Biochemist: The target is peptide methionine sulfoxide reductase MsrA.

Target sequence: MSGERQSSKQEKATFGAGCFWHVEDAFLKEPGVISTQSGFMGGTTENPTYEEVCTGRTGHTEVVEVTYDPDKVTYDRLLDVFWSIHDPTQVNRQGPDIGVQYRSVIFYHNAEQQKLAEASRERIQKASSKPIATSIEPAGKFYRAEEYHQRYFEKTGRRCCGV

Starting binder sequence: SKLREVERLYREAKRAIREGDYERAREAIREGYRLRMEMSGDYHHGADISESELKRIRAALARLVLRIR

Here is the predicted structure of the unmutated complex.
């Protein structure tokens, strides 16, 4: 490919599925993902620190904002990654991580994402004997977490864990 | 061990709060949370860490954050 590409398309998708270290690592490995940022969304506290979010009093969820090339990966494929990396039947927790900041959530950036997310959740619900707890909400302001948290498994060489 | 280090940081943060040194307390708590996240990753890789220990650590650190002005 030449160094100057006609496609400079980049779209954003935002997901919460528990500890954002694991979530970020999963999306980084998906072909067509350009970059990821771990952070916070959905609460009321402006410019929250990780420690403030951990109190459970900010309303924020740990999320990963995924920047992707829509010509190389579809939003539906990103949804498949999302469902594969966590237990979406858990309420306000993911495994040992308990609190609203660890809830299963899809933050949509446009109407097409909302439509696809709702259809995808319905499909997962039909395959599940338990209620799917994932919420689907409009994306709000993204607050990037401190640099220490970014791409943690990539930087440390540790392996990602599963659901 | 990371558990021992978190316990040390918890005690350091408590001491700092009693002394009114809230900057030192925040730093200890921040490191405590960093280690707790690493322990959560270790748990998923089969380390001998219980879910209840991870829950207890998060709750303990959160209580200290609420004491800082």
């Amino acid at each position: 490919m030449s160094g100057e590409r006609q496609s400079s398309k980049q779209e954003k998708a935002t997901f919460g599925a528990g500890c954002f270290w694991h979530v970020e690592d999963a999306f980084l490995k998906e072909p067509g993902v350009i970059s990821t940022q771990s952070g916070f969304m959905g609460g009321t506290t402006e410019n929250p620190t990780y420690e403030e979010v951990c109190t459970g009093r900010t309303g924020h969820t740990e999320v990963v904002e995924v920047t992707y090339d829509p010509d190389k990966v579809t939003y539906d494929r990103l949804l498949d990654v999302f469902w594969s990396i966590h237990d979406p039947t858990q309420v306000n927790r993911q495994g040992p991580d308990i609190g609203v900041q660890y809830r299963s959530v899809i933050f949509y950036h446009n109407a097409e994402q909302q439509k696809l997310a709702e259809a995808s959740r319905e499909r997962i619900q039909k395959a599940s004997s338990k209620p799917i707890a994932t919420s689907i909400e409009p994306a709000g302001k993204f607050y990037r977490a401190e640099e220490y948290h970014q791409r943690y498994f990539e930087k440390t060489g540790r392996r990602c864990c599963g659901v | 061990s990371k558990l021992r280090e978190v316990e040390r940081l918890y005690r350091e943060a408590k001491r700092a709060i009693r002394e009114g040194d809230y900057e030192r307390a925040r730093e200890a708590i921040r490191e405590g949370y960093r280690l707790r996240m690493e322990m959560s990753g270790d748990y998923h890789h089969g380390a001998d860490i219980s879910e209840s220990e991870l829950k207890r650590i998060r709750a303990a650190l959160a209580r200290l954050v609420l004491r800082i002005r």

Nothing here is measured: every structure and every effect on binding is a model's prediction.

Does Lys2Arg + Arg36Glu + Glu38Asn + Ala62Val improve on the starting binder?

Structural biologist: No, predicted binding declines, and the mutant cannot be placed reliably on the target. In the starting binder, Arg36 forms a salt bridge with target Asp97 and hydrogen-bonds to the Pro96 backbone, while binder Glu38 contacts target Trp21 and Tyr152. A glutamate facing Asp97 may be repelled, though any of the four changes could contribute.

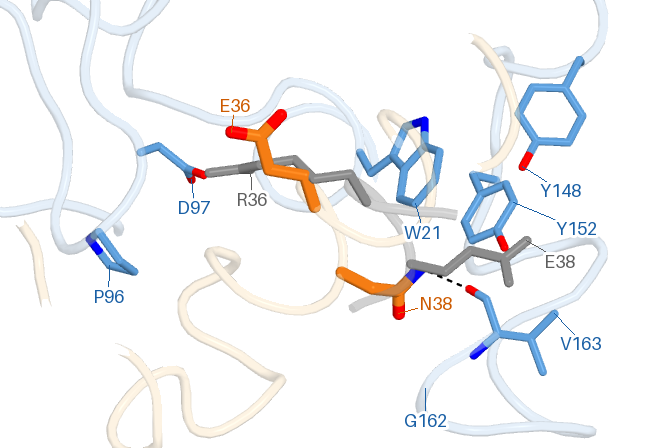
Glu38Asn and Arg36Glu near target Trp21, Asp97 and Tyr152, with old side chains gray, new ones orange and target residues blue. The close-ups each come from a single predicted structure, whose polar contacts are dashed; the text follows the consensus of the predictions, so the two can differ.

Biochemist: Is binding up, down or flat after Tyr33Phe?

Structural biologist: Sharply up, in the prediction. Either ring, on the binder's second helix, rests against target Tyr50, Glu51 and Cys54, so these contacts don't explain the gain. Perhaps the hydroxyl is costly to bury without a hydrogen-bond partner. This becomes the best design so far.

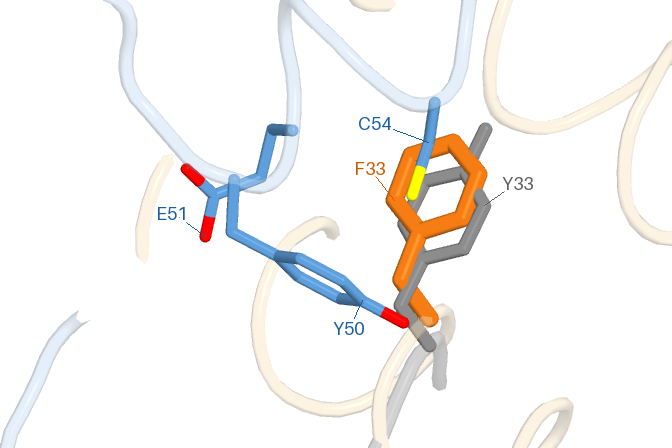
Tyr33Phe beside target Tyr50, Glu51 and Cys54.

Biochemist: How does His44Tyr + His45Asn compare with that design?

Structural biologist: It matches it closely in predicted affinity. Tyr44 still lies against target Pro96 and adds a hydrogen bond to the Gln94 backbone, while Asn45 keeps target Cys161 but loses Cys160. Gain and loss may cancel, and the pair is not kept.

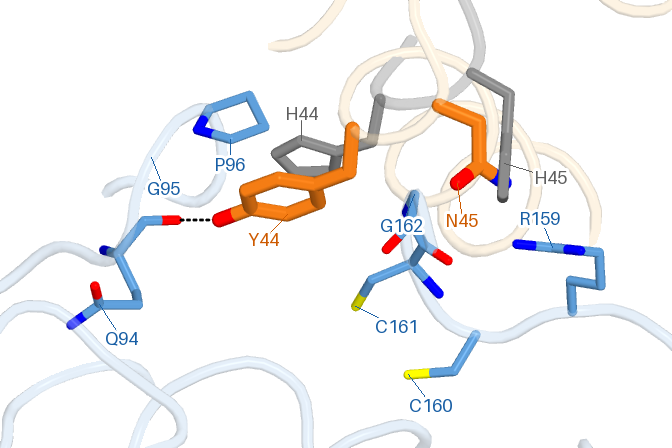
His44Tyr + His45Asn near target Gln94, Pro96, Cys160 and Cys161.

Biochemist: Could Ser40Ala boost affinity?

Structural biologist: No, it is expected to reduce binding. The serine hydrogen-bonds to target Asp97, whereas alanine makes no lasting contact, so it probably gives up an interaction for nothing in return. Ser40 stays.

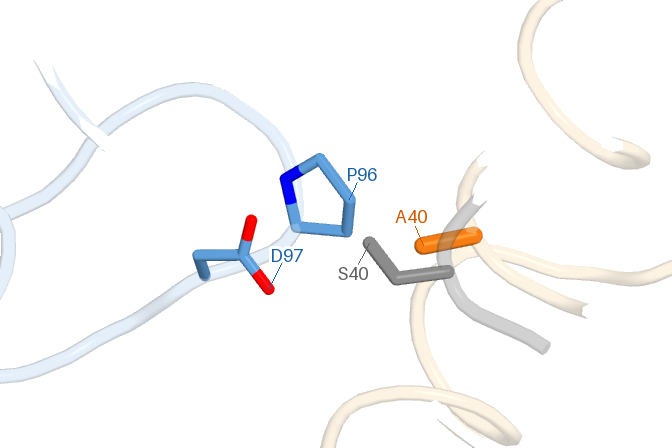
Ser40Ala beside target Pro96 and Asp97.

Biochemist: Does Arg30His + Arg36Met leave binding intact?

Structural biologist: No, it severely impairs modelled binding. Position 30 trades its salt bridge with target Glu51 for a hydrogen bond and contact with Tyr148, and position 36 loses its bridge to target Asp97. Binder Arg58 picks up that aspartate, but apparently cannot compensate.

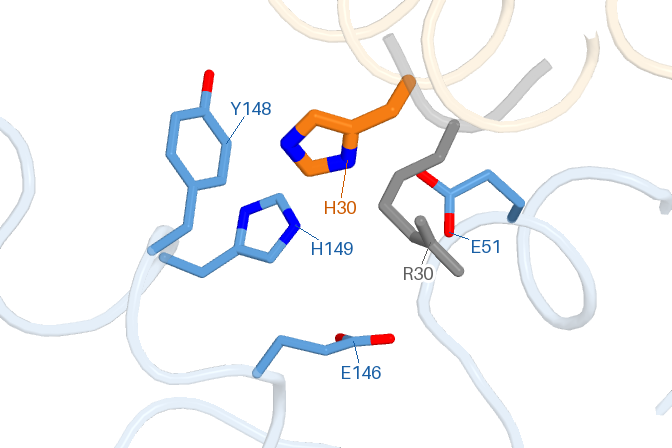
Arg30His near target Glu51 and Tyr148.

Biochemist: Against the best design so far, does Ser40Val + His44Tyr + His45Asn + Arg58Leu improve binding?

Structural biologist: Yes, predicted binding improves greatly, and all four changes carry forward. Val40 exchanges the hydrogen bond to target Asp97 for contact with Pro96. On the third helix, Leu58 meets target Ile98, whereas arginine bonded to the Cys54 backbone. Tyr44 touches target Pro96 and Cys161, and Asn45 touches Cys161. Those last two changes made little difference as a pair, so the new nonpolar packing at 40 and 58 plausibly helps, though neither is isolated.

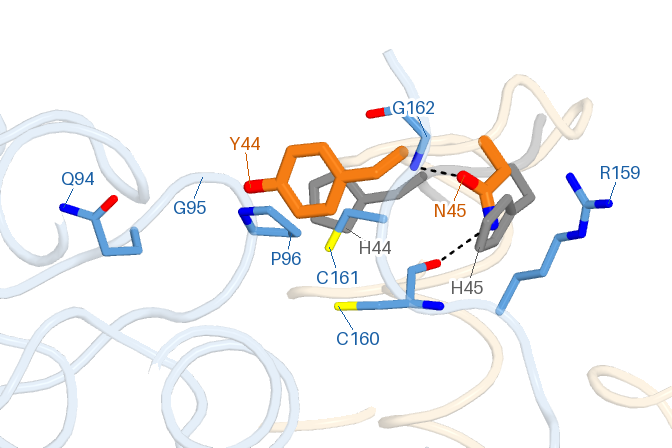
His45Asn and His44Tyr near target Pro96, Cys160 and Cys161.

Biochemist: Up, down or flat after Arg36Gly?

Structural biologist: Far down, by prediction, with no dependable bound arrangement. Glycine removes the side chain that reaches both target Asp97 and the Pro96 backbone, and its flexibility may also loosen the second helix.

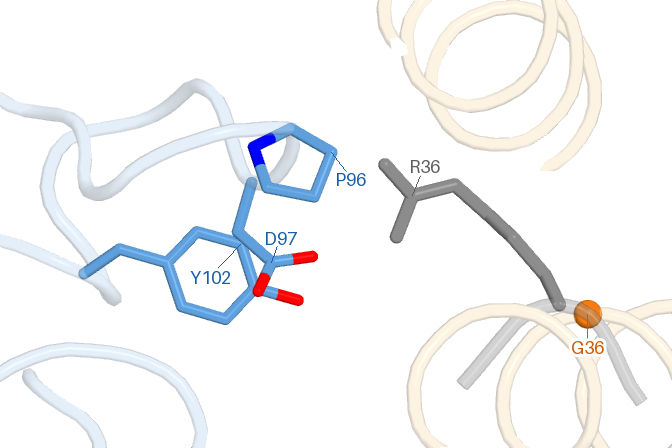
Arg36Gly near target Pro96, Asp97 and Tyr102.

Biochemist: How does the Arg30Val mutant compare in affinity?

Structural biologist: It is predicted to fall far short of the best design so far, and its placement is uncertain. Arg30 pairs with target Glu51 and leans on Tyr148. Valine is uncharged and probably too short to replace either interaction.

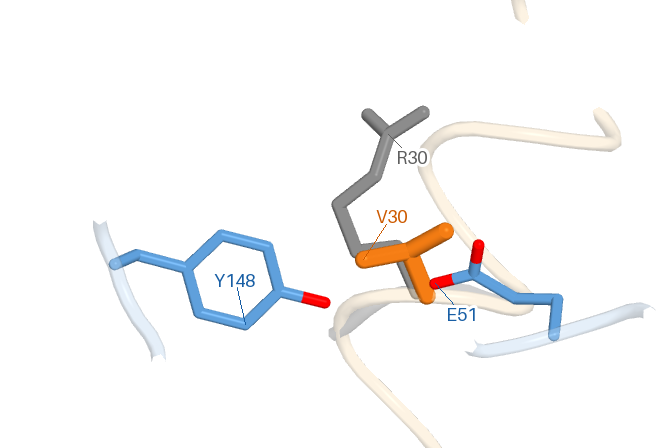
Arg30Val, overlaid on the earlier design's pose, near target Glu51 and Tyr148.

Biochemist: Could Glu38Asp + Tyr44Phe + Asn45Asp + Leu58Ala strengthen binding?

Structural biologist: No, a large drop is expected. The shorter Asp38 still hydrogen-bonds to target Tyr152 but loses the Arg158 salt bridge and the contact with Trp21. Phe44 and Asp45 let go of target Cys161, and Ala58 no longer reaches target Ile98. These scattered losses may add up.

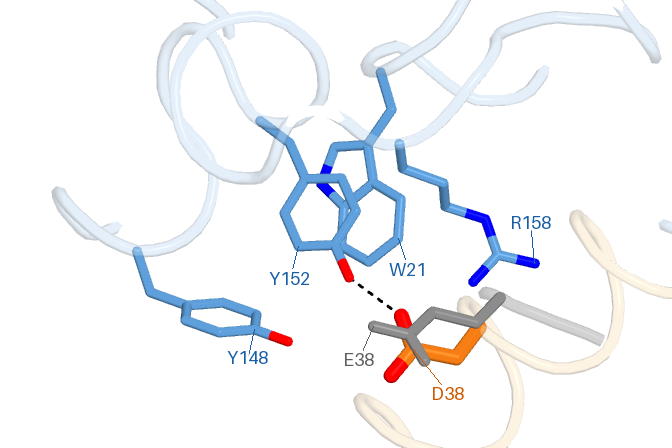
Glu38Asp among target Trp21, Tyr152 and Arg158.

Biochemist: Does Met37Gln + Gly41Ile leave binding intact?

Structural biologist: Yes, and predicted binding improves, making this the best design so far. Where glycine had no stable contact, Ile41 nestles against target Trp21, Phe153, Arg158 and Cys160. Gln37 keeps target Trp21, gives up Phe20, Tyr50 and His149, and gains Cys19 and a hydrogen bond to Asp97. Filling a largely nonpolar gap and partnering the aspartate could both help.

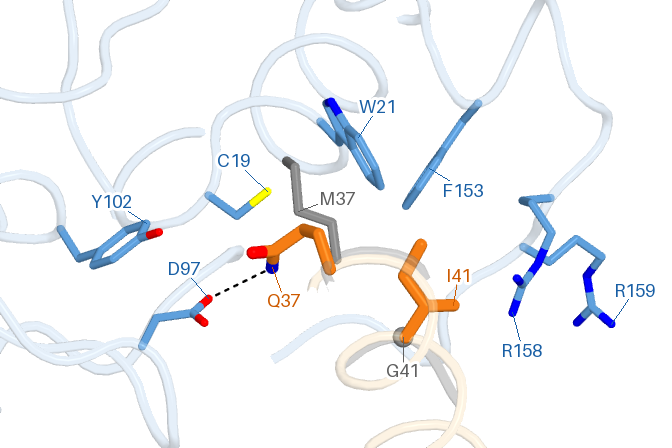
Met37Gln + Gly41Ile among target Cys19, Trp21, Asp97 and Phe153.

Biochemist: Does Lys2Gln + Phe33Val improve on that design?

Structural biologist: No, computed binding is on a par, so neither change is kept. Gln2 removes a first-helix positive charge near target Arg158, and Val33 touches target Tyr50, Glu51 and Cys54, as phenylalanine does. That patch may need a nonpolar partner more than a ring.

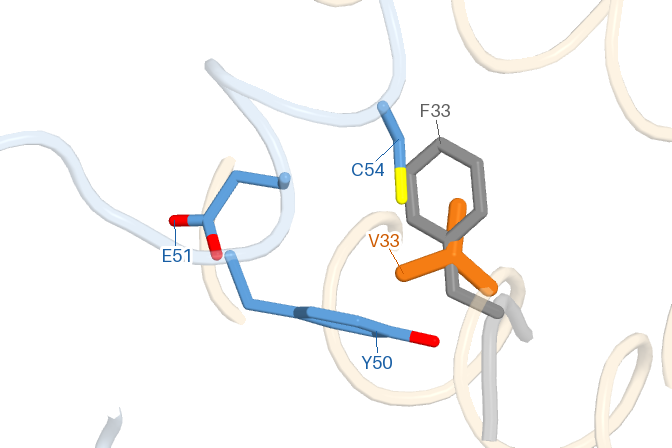
Phe33Val beside target Tyr50, Glu51 and Cys54.

Biochemist: Is binding up, down or flat with Ala62Tyr + Leu66Thr?

Structural biologist: Down, in the model. On the third helix, Tyr62 trades alanine's contact with target Thr55 for Cys54 and hydrogen bonds to Gln101 and the Ile98 backbone. However, Thr66 loses leucine's hold on target Thr55 and Arg57, and binder Arg30, Phe33 and Val65 stop packing against target Glu51. The lost packing seems to outweigh the new bonds.

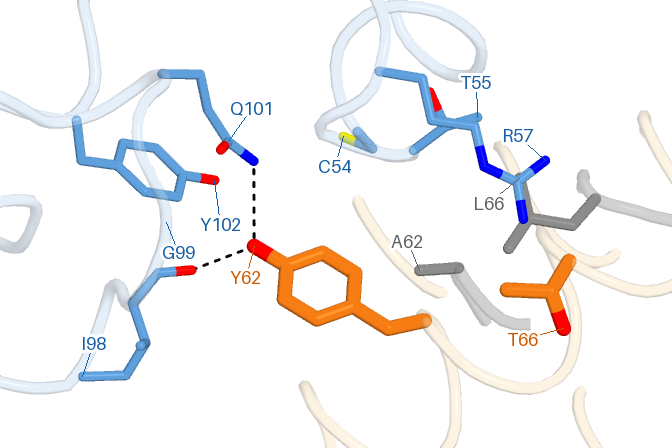
Ala62Tyr + Leu66Thr near target Cys54, Thr55, Arg57, Ile98 and Gln101.

Biochemist: How does Arg36Asn + Glu38His + Tyr43Ile + Asn45Ser compare with the best design so far?

Structural biologist: Its predicted affinity falls far short, and the binder shifts position. Asn36 loses target Asp97 and Pro96, Ile43 also leaves Pro96, and Ser45 drops the hydrogen bonds to the target backbone at Arg159 and Cys161. His38 hydrogen-bonds to target Tyr152 and Arg158 but lacks the salt bridge. Losing Arg36 is a likely contributor, given Arg36Gly.

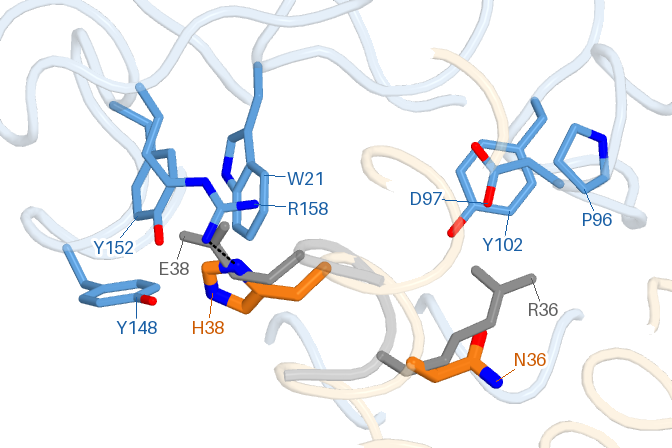
Glu38His and Arg36Asn near target Pro96, Asp97, Tyr152 and Arg158.

Biochemist: Could Tyr43Leu boost affinity?

Structural biologist: No, binding is expected to stay level. Tyrosine lies against target Pro96 while leucine only grazes it, suggesting that this particular contact contributes little. Tyr43 stays.

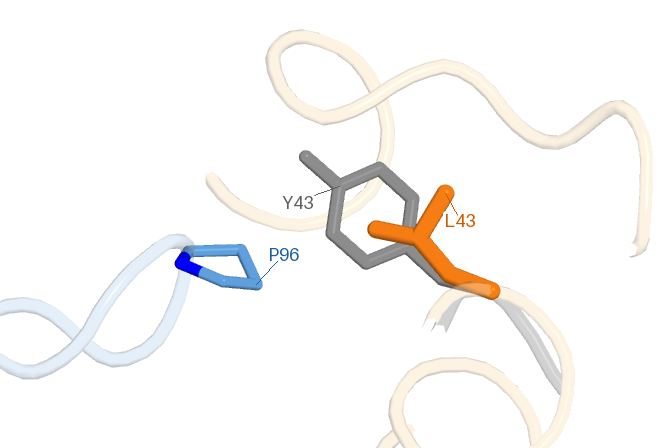
Tyr43Leu beside target Pro96.

Biochemist: Does Leu66Tyr leave binding intact?

Structural biologist: Yes, essentially untouched in the prediction. Both side chains cover target Thr55 and Arg57. Tyrosine adds a hydrogen bond to Thr55, which may merely replace one to water. Leu66 is retained.

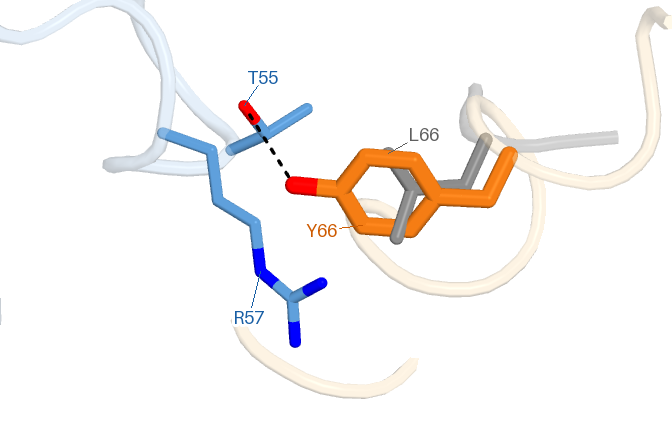
Leu66Tyr beside target Thr55 and Arg57.

Biochemist: Does Ile29Gln + Asp42Arg + Tyr44Glu + Leu54Ile improve on the best design so far?

Structural biologist: No, predicted binding declines steeply, and no convincing complex emerges. Beforehand, Asp42 pairs with target Arg158, Tyr44 covers target Pro96, Cys160 and Cys161, Leu54 also meets Pro96, and Ile29 just brushes target Glu51. Charge reversal beside Arg158 and loss of the aromatic ring are plausible causes, but cannot be separated.

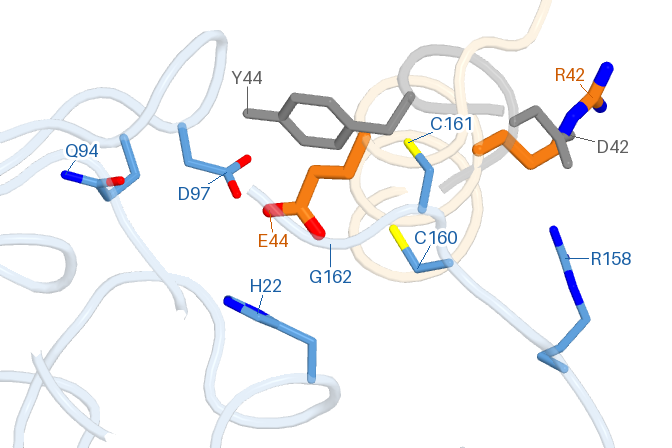
Tyr44Glu and Asp42Arg, overlaid on the earlier design's pose, near target Arg158, Cys160 and Cys161.

Biochemist: How does Gln37Lys + Tyr44His + Lys55Tyr + Ala59Arg compare in affinity?

Structural biologist: It closely matches the best design so far in the model, and is not adopted. Lys37 swaps the hydrogen bond to target Asp97 for a salt bridge with Glu62, staying against Cys19 and Trp21. His44 and Tyr55 lose target Pro96, and Arg59 hardly reaches target Thr55. The new charge pair may offset the thinner packing.

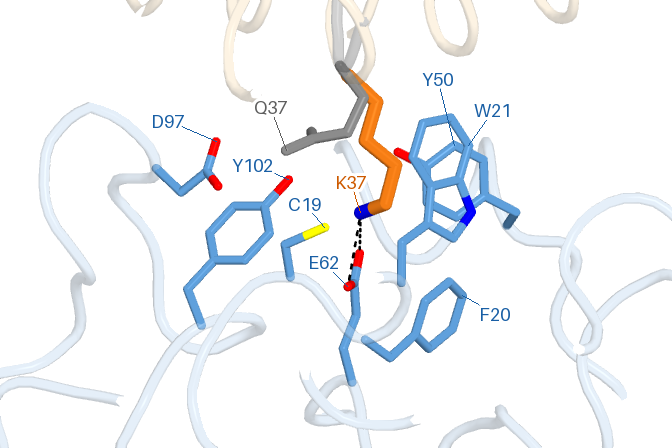
Gln37Lys among target Cys19, Phe20, Trp21, Glu62 and Asp97.

Biochemist: Could Arg34Asn strengthen binding?

Structural biologist: No, predicted binding stays level, and Arg34 remains. Asparagine keeps target Tyr148 but loses Trp21 and the hydrogen bond to Tyr152. Binder Glu38 settles against that tryptophan instead, perhaps compensating.

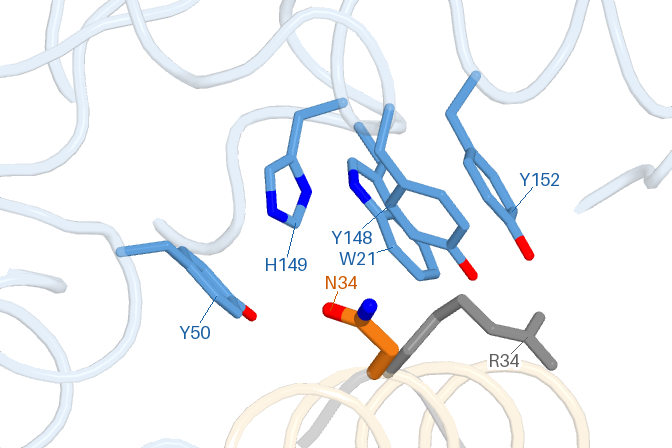
Arg34Asn near target Trp21, Tyr148 and Tyr152.

Biochemist: Does Glu38Asn + Lys55Thr leave binding intact?

Structural biologist: Yes, computed binding is essentially unchanged, and the mutant is set aside. Asn38 replaces the salt bridge to target Arg158 with hydrogen bonds, holds Tyr152 and touches Trp21. Thr55 preserves lysine's contacts with target Pro96 and Ile98. Both appear to be adequate substitutes.

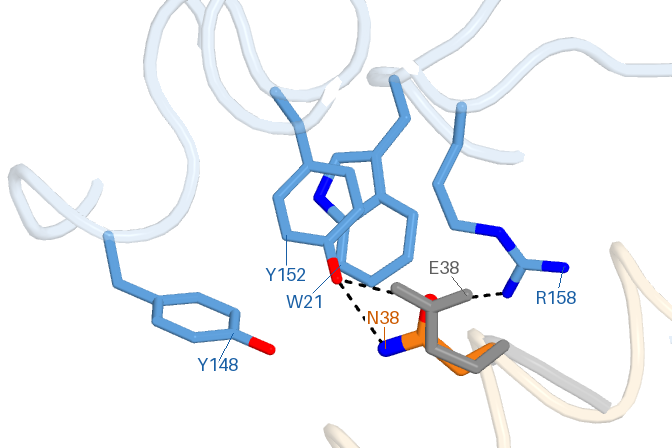
Glu38Asn among target Trp21, Tyr152 and Arg158.

Biochemist: Which design is best overall?

Structural biologist: The one carrying Tyr33Phe + Met37Gln + Ser40Val + Gly41Ile + His44Tyr + His45Asn + Arg58Leu. It is predicted to bind far better than the start, with a confidently modelled interface.

Its sequence: SKLREVERLYREAKRAIREGDYERAREAIREGFRLRQEMVIDYYNGADISESELKRILAALARLVLRIR

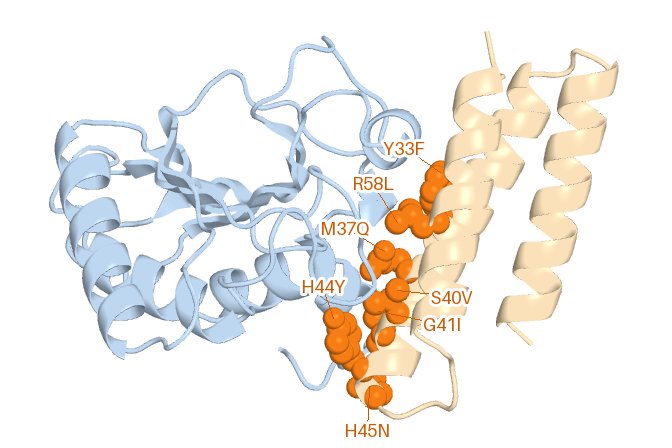
The whole final complex, with the target pale blue, the binder pale orange and side chains that differ from the start as orange spheres.

Biochemist: What does this target want from a binder?

Structural biologist: The predictions favor a second helix anchored by two arginines, Arg30 facing target Glu51 and Arg36 facing target Asp97 and the Pro96 backbone. Around them, they favor nonpolar packing: phenylalanine over tyrosine at 33 against target Tyr50 and Cys54, Val40 on target Pro96, Ile41 against target Trp21 and Phe153, and third-helix Leu58 on target Ile98. The evidence for those last three comes only from combined changes.

Binder position 37 suits a long side chain with a polar tip, and 38 one that can hydrogen-bond to target Tyr152 while engaging Arg158. Positions 34, 43, 55 and 66 allow some variety.

The predictions argue most strongly against replacing either anchoring arginine. They also disfavor alanine at 40 and, less certainly, a positive charge at 42, an acid at 44, a bulky ring at 62 and small side chains at 58 or 66.